Biochemist: The target is the heat shock protein HslJ from Pseudoxanthobacter soli, possibly just one domain of it, and the binder is a 91-residue minibinder.

Target sequence: MAGGGGLDGNWRIVDVDGKPVPKDSGLKITFKDATISGFAGCNTFKGPYMFHGTGAQTVAVGPLRTTRKACAAPVMALETAILRDVGTAHQINRADDGSVVFTNETGKITLRIEQVFD

Starting binder: NDEDDFDEELYDAQLELIKRVVREELRRQVGDDPEERRLLRRFLRELRRFIRRIRGQPRRVSLSTIIREANRFLRRFRRDLRRLRRRRRRQ

Modelled complex:
């Protein structure tokens, strides 16, 4: 098992549960120091992650700590989906186009993220 | 940068995640054989002691060290399991 998976940096969320989100949404994920963090629409989140198993793709994500702001119901619904999809990640894979895909234990693609170049 | 900004809650969560991953890996390798399950129980006790020792250190143990020790722990388990299975074949 290993602490990171070569993903360190900032990534914007571009798809949630098969639905595209705007590139300027501010929805993001950061990988750093065995920590997955980001912004889910209303609140920020932070928690541990690590790669394990025989492949470089299998991940375990620990409990996510969040801020506790309240926002409009559609924003909270999207945030709930993002937090669930981060917390239940089973595999994180890099696609040929450089984007990164989260997959849950059933094999369903849940999140797609793209690298942010600043 | 100074240790005053240390996130103790995150560190504890990282340690609990490592414990969970190791425990799941130990359990995955063992079936219903009573001797294998005794070996598993011994290693689960050792895992709890390992985590307790990390928490009891006067200084924070780095995550890289903990992961390295956890990988050594898993290798020892696999070795002991292979020895057990080899002994059973010879009877």
């Amino acid at each position: 098992m290993a602490g990171g998976g070569g993903l360190d940096g900032n990534w914007r969320i571009v798809d949630v549960d098969g639905k595209p989100v705007p590139k300027d949404s501010g929805l993001k994920i950061t990988f750093k120091d065995a920590t997955i963090s980001g912004f889910a629409g209303c609140n920020t989140f932070k928690g541990p992650y690590m790669f394990h198993g025989t492949g470089a793709q299998t991940v375990a994500v620990g409990p996510l700590r969040t801020t506790r702001k309240a926002c409009a119901a559609p924003v909270m619904a999207l945030e709930t989906a993002i937090l669930r999809d981060v917390g239940t990640a089973h595999q994180i894979n890099r696609a040929d186009d450089g984007s990164v895909v989260f997959t849950n234990e059933t094999g369903k693609i849940t999140l797609r993220i793209e690298q942010v170049f600043d | 940068n100074d240790e005053d900004d240390f996130d103790e809650e995150l560190y504890d969560a990282q340690l609990e995640l490592i414990k969970r991953v190791v425990r799941e890996e130990l359990r995955r390798q063992v079936g219903d054989d009573p001797e294998e399950r005794r070996l598993l129980r011994r290693f689960l006790r050792e895992l709890r002691r390992f985590i307790r020792r990390i928490r009891g250190q006067p200084r924070r143990v780095s995550l890289s060290t903990i992961i390295r020790e956890a990988n050594r722990f898993l290798r020892r388990f696999r070795r002991d399991l292979r020895r057990l299975r080899r002994r059973r074949r010879r009877q």

What is the site like?

Structural biologist: It spans target strands carrying Pro48, Met50 and Ala60, and loops carrying His52, Pro63 and Arg65. The binder meets it with helix 1 and helix 3. All structures and binding effects here are computed from models, and none is measured.

Biochemist: Each candidate alters the parent sequence, the best binder so far. First, in helix 1, Glu9 to Tyr replaces a salt bridge to target Arg65, and Leu17 to Phe replaces packing from target Pro48 to Gly62. Is binding predicted to strengthen or weaken?

Structural biologist: To strengthen, and both changes enter the parent sequence. The binder shifts, Tyr9 only grazes Arg65, and Phe17 keeps leucine's partners while adding target Pro63. The ring probably covers this nonpolar patch better, though neither change is isolated.

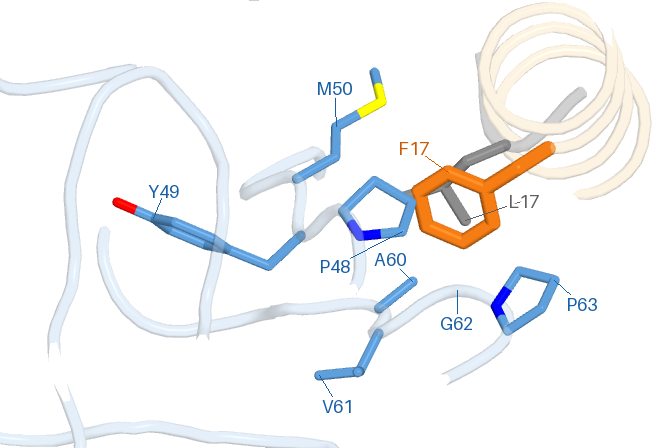
Binder Leu17 to Phe near target Pro48, Met50 and Pro63, with the old side chain gray, the new orange and target residues blue. These views use one predicted model apiece and draw its polar contacts as dashes; the discussion ignores those that don't recur across predictions.

Biochemist: Does binding survive Phe17 to Ile, on that patch, with Arg78 to Tyr in helix 3? Arg78 hydrogen-bonds to target His52's backbone and touches Thr54.

Structural biologist: No, it is predicted to weaken greatly. The binder moves, Ile17 misses target Tyr49, Ala60 and Pro63, and Tyr78 finds no stable partner. Both losses may contribute.

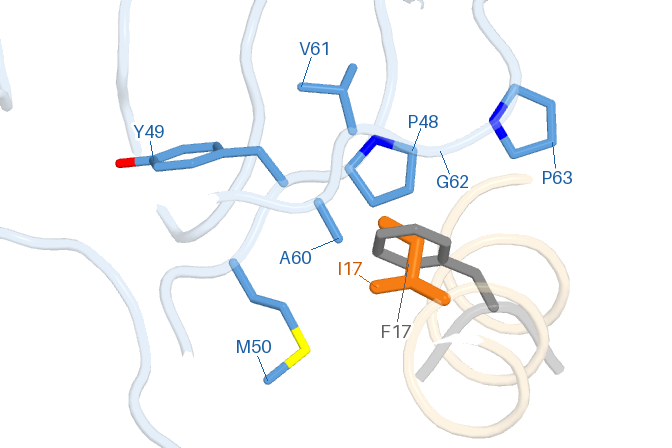
Binder Phe17 to Ile near target Pro48, Ala60 and Pro63.

Biochemist: Binder Phe6 rests against target Arg65. Is binding preserved, improved or reduced following Phe6 to Leu?

Structural biologist: Preserved, by prediction, so the parent stays. Leucine also rests against Arg65, suggesting that a ring is optional here.

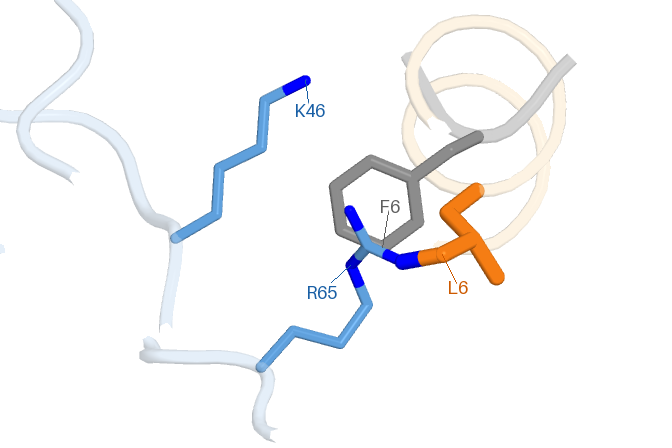
Binder Phe6 to Leu near target Lys46 and Arg65.

Biochemist: Explain what Tyr9 to Phe and Asn71 to Phe do. Tyr9 grazes target Arg65, and Asn71, in helix 3, hydrogen-bonds to target Phe51's backbone.

Structural biologist: They severely impair predicted binding. Phe9 has no lasting contact, while Phe71 lies against target Ala2 and Met50. That packing may not repay the lost hydrogen bond.

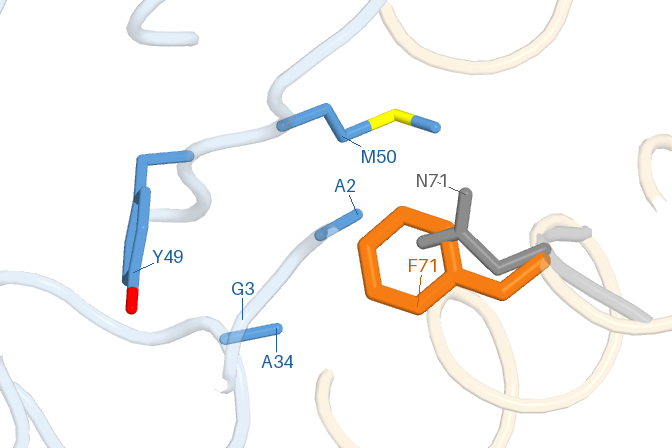
Binder Asn71 to Phe, overlaid near target Ala2 and Met50.

Biochemist: Would Phe17 to Met, on the nonpolar patch, with Arg78 to Tyr, beside target His52, strengthen or weaken binding?

Structural biologist: It is predicted to weaken. The binder shifts, Met17 keeps most of the patch but loses target Pro63, and Tyr78 is unengaged. A flexible chain may substitute imperfectly for the ring, though the blame could be shared.

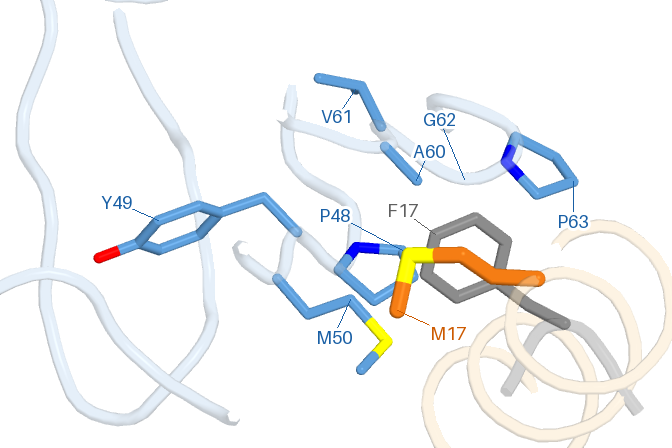
Binder Phe17 to Met near target Pro48, Met50 and Pro63.

Biochemist: Does binding stay intact with Phe6 to Ile, against target Arg65, and Leu63 to Met? Binder Leu63, in helix 3, skims target Asp33, Ala34 and Thr35.

Structural biologist: No, it weakens in the model. Ile6 hardly reaches Arg65, and Met63 holds no contact. Isoleucine's branching near the backbone may suit this spot less than leucine's shape.

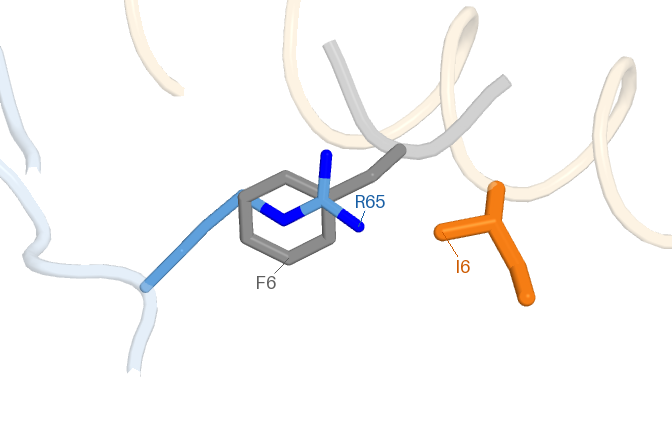
Binder Phe6 to Ile, overlaid near target Arg65.

Biochemist: Binder Gln14 touches target Pro48, and Ala70 brushes target Met50. Is binding preserved, improved or reduced after Gln14 to Ile and Ala70 to Tyr?

Structural biologist: Sharply reduced, the prediction says. Ile14 still touches Pro48, Tyr70 settles on nothing, and the hydrogen bonds to the backbone of target Phe51 and His52 disappear. Tyrosine's bulk may unseat helix 3.

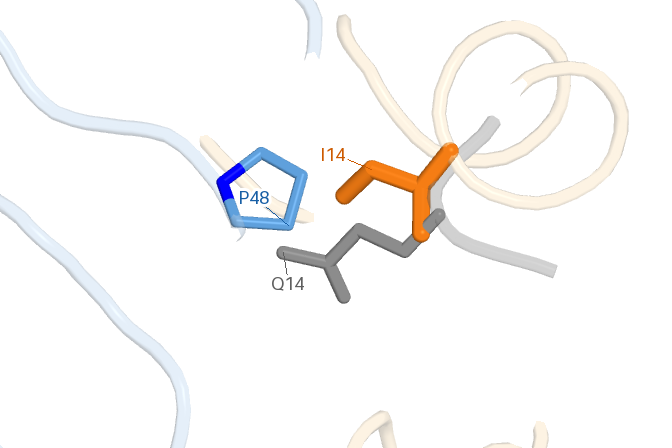
Binder Gln14 to Ile near target Pro48.

Biochemist: What do Glu3 to Asp and Arg78 to Lys do? Glu3 has no regular partner, while Arg78 holds target His52's backbone.

Structural biologist: They impair modelled binding. Asp3 stays free, and Lys78 merely brushes target Gly53 and Thr54. Positive charge alone apparently cannot reproduce arginine's contacts.

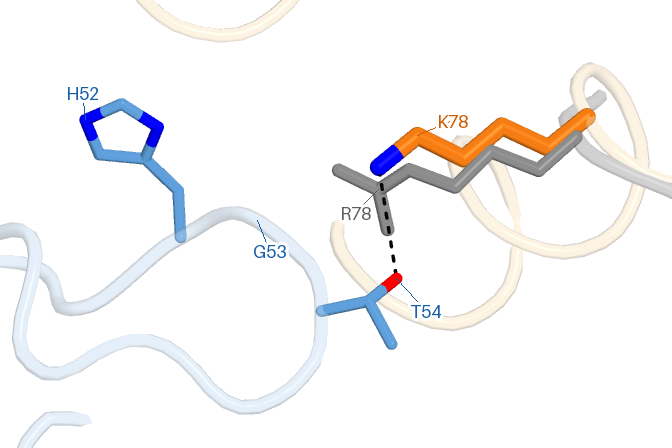
Binder Arg78 to Lys near target His52, Gly53 and Thr54.

Biochemist: Binder Val21, in helix 1, sits against target Met50, His52 and Ala60. Should Val21 to Asn strengthen or weaken binding?

Structural biologist: It is predicted to weaken it greatly, and no reliable bound arrangement emerges. Burying a polar amide among largely nonpolar neighbors is probably costly.

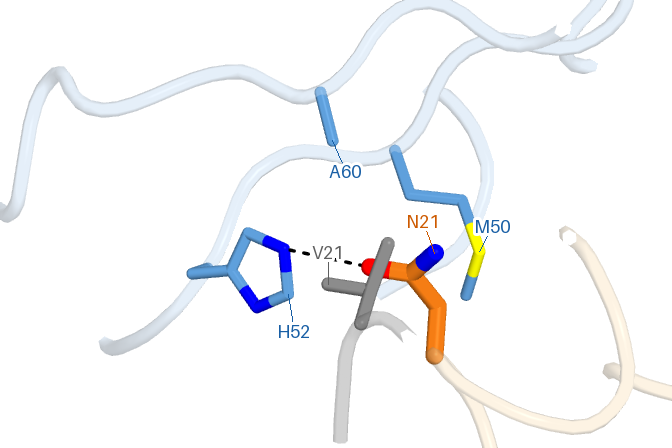
Binder Val21 to Asn with target Met50, His52 and Ala60.

Biochemist: Does binding survive Phe17 to Tyr, on the nonpolar patch, with Leu63 to Tyr, at the edge by target Ala34?

Structural biologist: No, predicted binding falls steeply, and the binder cannot be placed with confidence. Tyr17's hydroxyl may lack room or a partner, but Tyr63 could also interfere.

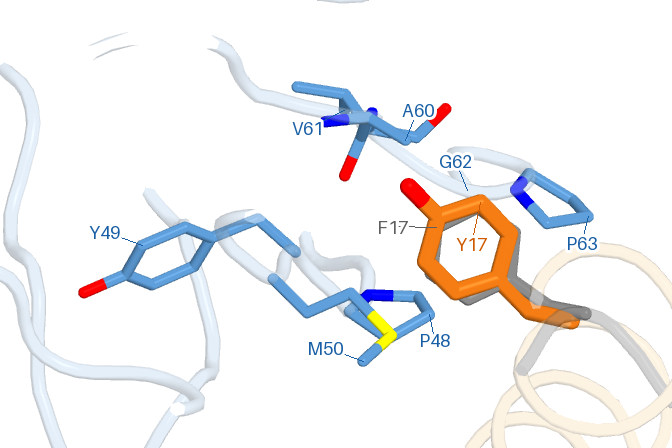
Binder Phe17 to Tyr with target Pro48, Ala60 and Pro63.

Biochemist: Binder Glu25 and Leu74 both lightly touch target His52. Is binding preserved, improved or reduced with Glu25 to Lys and Leu74 to Asp?

Structural biologist: Heavily reduced in the prediction. Lys25 leans on His52, Asp74 makes no lasting contact, and the shifted binder loses its hydrogen bonds to target Phe51 and His52. The new charges may disturb how helix 3 sits.

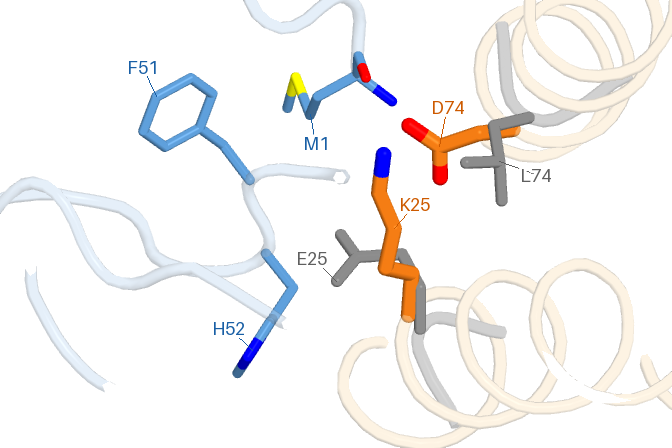
Binder Glu25 to Lys and Leu74 to Asp, overlaid near target Phe51 and His52.

Biochemist: Explain what Val21 to Gln does, where valine meets target Met50, His52 and Ala60.

Structural biologist: It badly impairs predicted binding, leaving no trustworthy complex. With both amides faring alike, this position seems to need a compact nonpolar group.

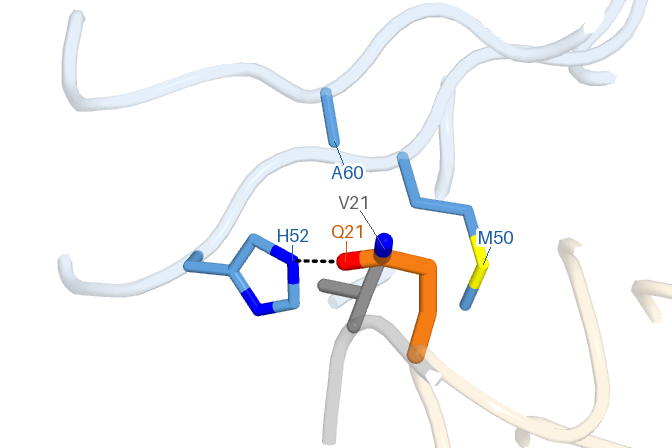
Binder Val21 to Gln with target Met50, His52 and Ala60.

Biochemist: Is Phe17 to Tyr, on the patch, with Arg78 to Ser, at target His52's backbone, expected to strengthen or weaken binding?

Structural biologist: To weaken it greatly, with no dependable placement. Serine is probably too short to replace arginine. Tyr17 is common to two such results, which makes it suspect without isolating it.

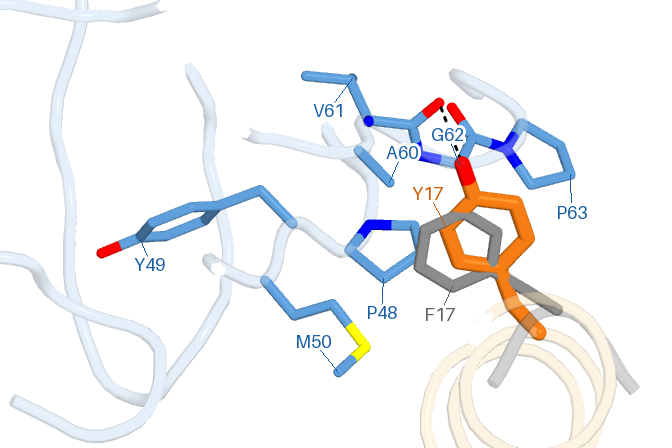
Binder Phe17 to Tyr with target Pro48, Met50 and Pro63.

Biochemist: Neither Leu10 in helix 1 nor Arg68 in helix 3 steadily touches the target in the parent. Does binding survive Leu10 to Tyr and Arg68 to Pro?

Structural biologist: Yes, and it is predicted to improve, so both join the parent sequence. Tyr10 hydrogen-bonds to the backbone of target Lys46 and Pro63 and lies against Pro63 and Arg65. Pro68 meets target Ala2, and binder Asp7 forms a salt bridge with Arg65. Tyrosine's reach and hydroxyl plausibly help, but proline may share the credit.

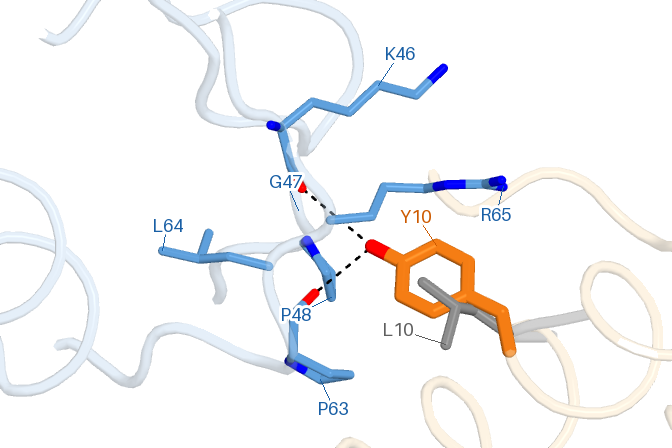
Binder Leu10 to Tyr, overlaid near target Lys46, Pro63 and Arg65.

Biochemist: Binder Glu25 now hydrogen-bonds to target His52, and Arg78 still holds its backbone. Is binding preserved, improved or reduced following Glu25 to Asp and Arg78 to Tyr?

Structural biologist: Predicted binding is preserved, and the parent stays. Asp25 keeps the His52 bond and adds one to target Gly53's backbone, while Tyr78 rests on target Thr54. These contacts may offset arginine's lost bond.

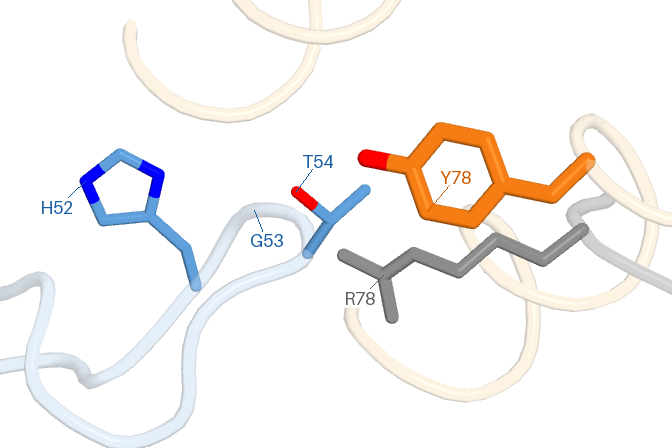
Binder Arg78 to Tyr near target His52, Gly53 and Thr54.

Biochemist: What happens with Gln14 to Trp, against target Pro48, and Glu25 to Leu, replacing the bond to target His52?

Structural biologist: Modelled binding is strongly impaired. Trp14 spreads across target Lys46, Gly47, Pro48 and Pro63, bonding to Pro63's backbone, and Leu25 touches His52. However, binder Tyr10 and Arg78 lose their backbone hydrogen bonds. Tryptophan may be competing for Tyr10's space.

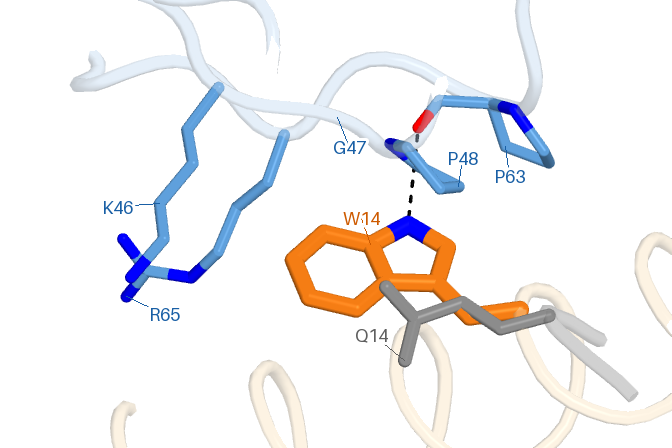
Binder Gln14 to Trp near target Lys46, Pro48 and Pro63.

Biochemist: Binder Asn71 hydrogen-bonds to target Phe51's backbone. Would Asn71 to Arg strengthen or weaken binding?

Structural biologist: It is predicted to strengthen it, and this becomes the parent sequence. Arg71 retains the bond and also lies along target Gly3 and Met50. Its long chain with a polar tip apparently supplies both packing and hydrogen bonding, where phenylalanine offers only packing.

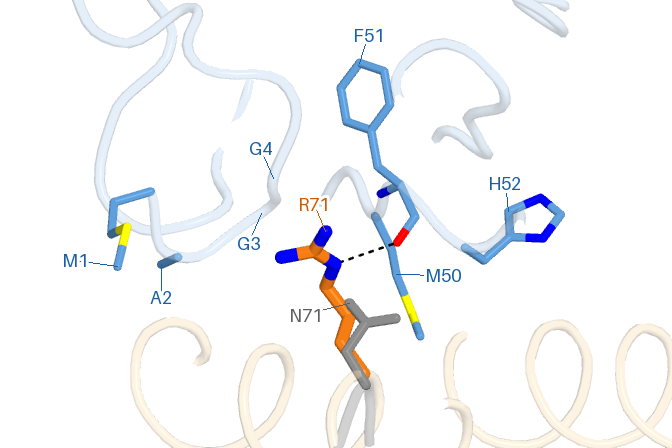
Binder Asn71 to Arg near target Gly3, Met50 and Phe51.

Biochemist: Does binding survive Phe17 to Gly, on the nonpolar patch, with Arg71 to Thr, at target Met50 and Phe51?

Structural biologist: No, it is predicted to weaken drastically, with no credible bound position. Glycine leaves the patch uncovered and can loosen a helix, while threonine probably lacks the reach.

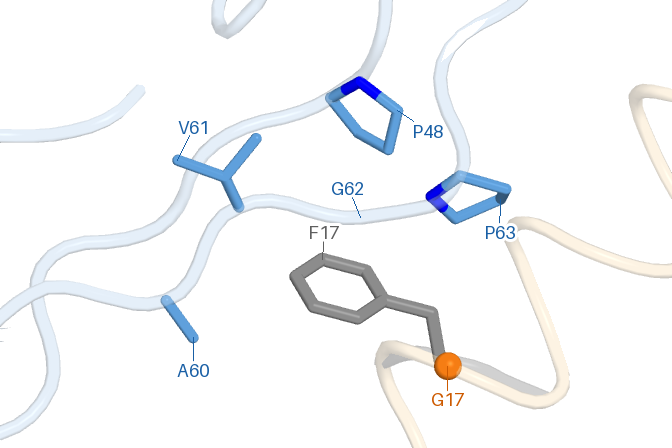
Binder Phe17 to Gly, overlaid near target Pro48, Ala60 and Pro63.

Biochemist: Which design comes out best overall?

Structural biologist: The one carrying Glu9 to Tyr, Leu10 to Tyr, Leu17 to Phe, Arg68 to Pro and Asn71 to Arg. It is predicted to bind far better than the start, through a confidently modelled interface.

Final binder: NDEDDFDEYYYDAQLEFIKRVVREELRRQVGDDPEERRLLRRFLRELRRFIRRIRGQPRRVSLSTIIPEARRFLRRFRRDLRRLRRRRRRQ

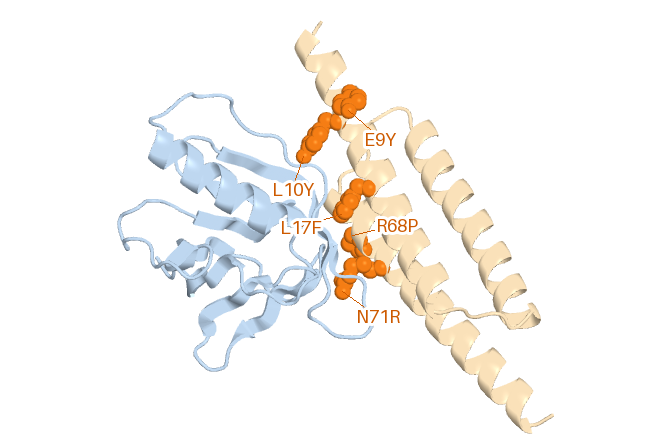
The final complex, with the target pale blue, the binder pale orange and side chains differing from the start as orange spheres.

Biochemist: So what does this target want from a binder?

Structural biologist: The predictions favor a nonpolar center on helix 1, with binder Phe17 over target Pro48, Ala60 and Pro63, and compact Val21 against target Met50 and His52. Around it, they favor side chains that both pack and hydrogen-bond to the target's backbone: Tyr10 at Lys46 and Pro63, Arg71 at Phe51, and Arg78 at His52. The edges are more flexible. Binder position 6 accepts phenylalanine or leucine, and Asp25 with Tyr78 can replace Glu25 with Arg78.

They argue most clearly against polar amides at binder position 21. On evidence from paired changes, they also discourage replacing Phe17, adding bulk at 14 or 70, and placing an acid at 74. Extra packing tends not to pay when it costs the backbone hydrogen bonds around the nonpolar center.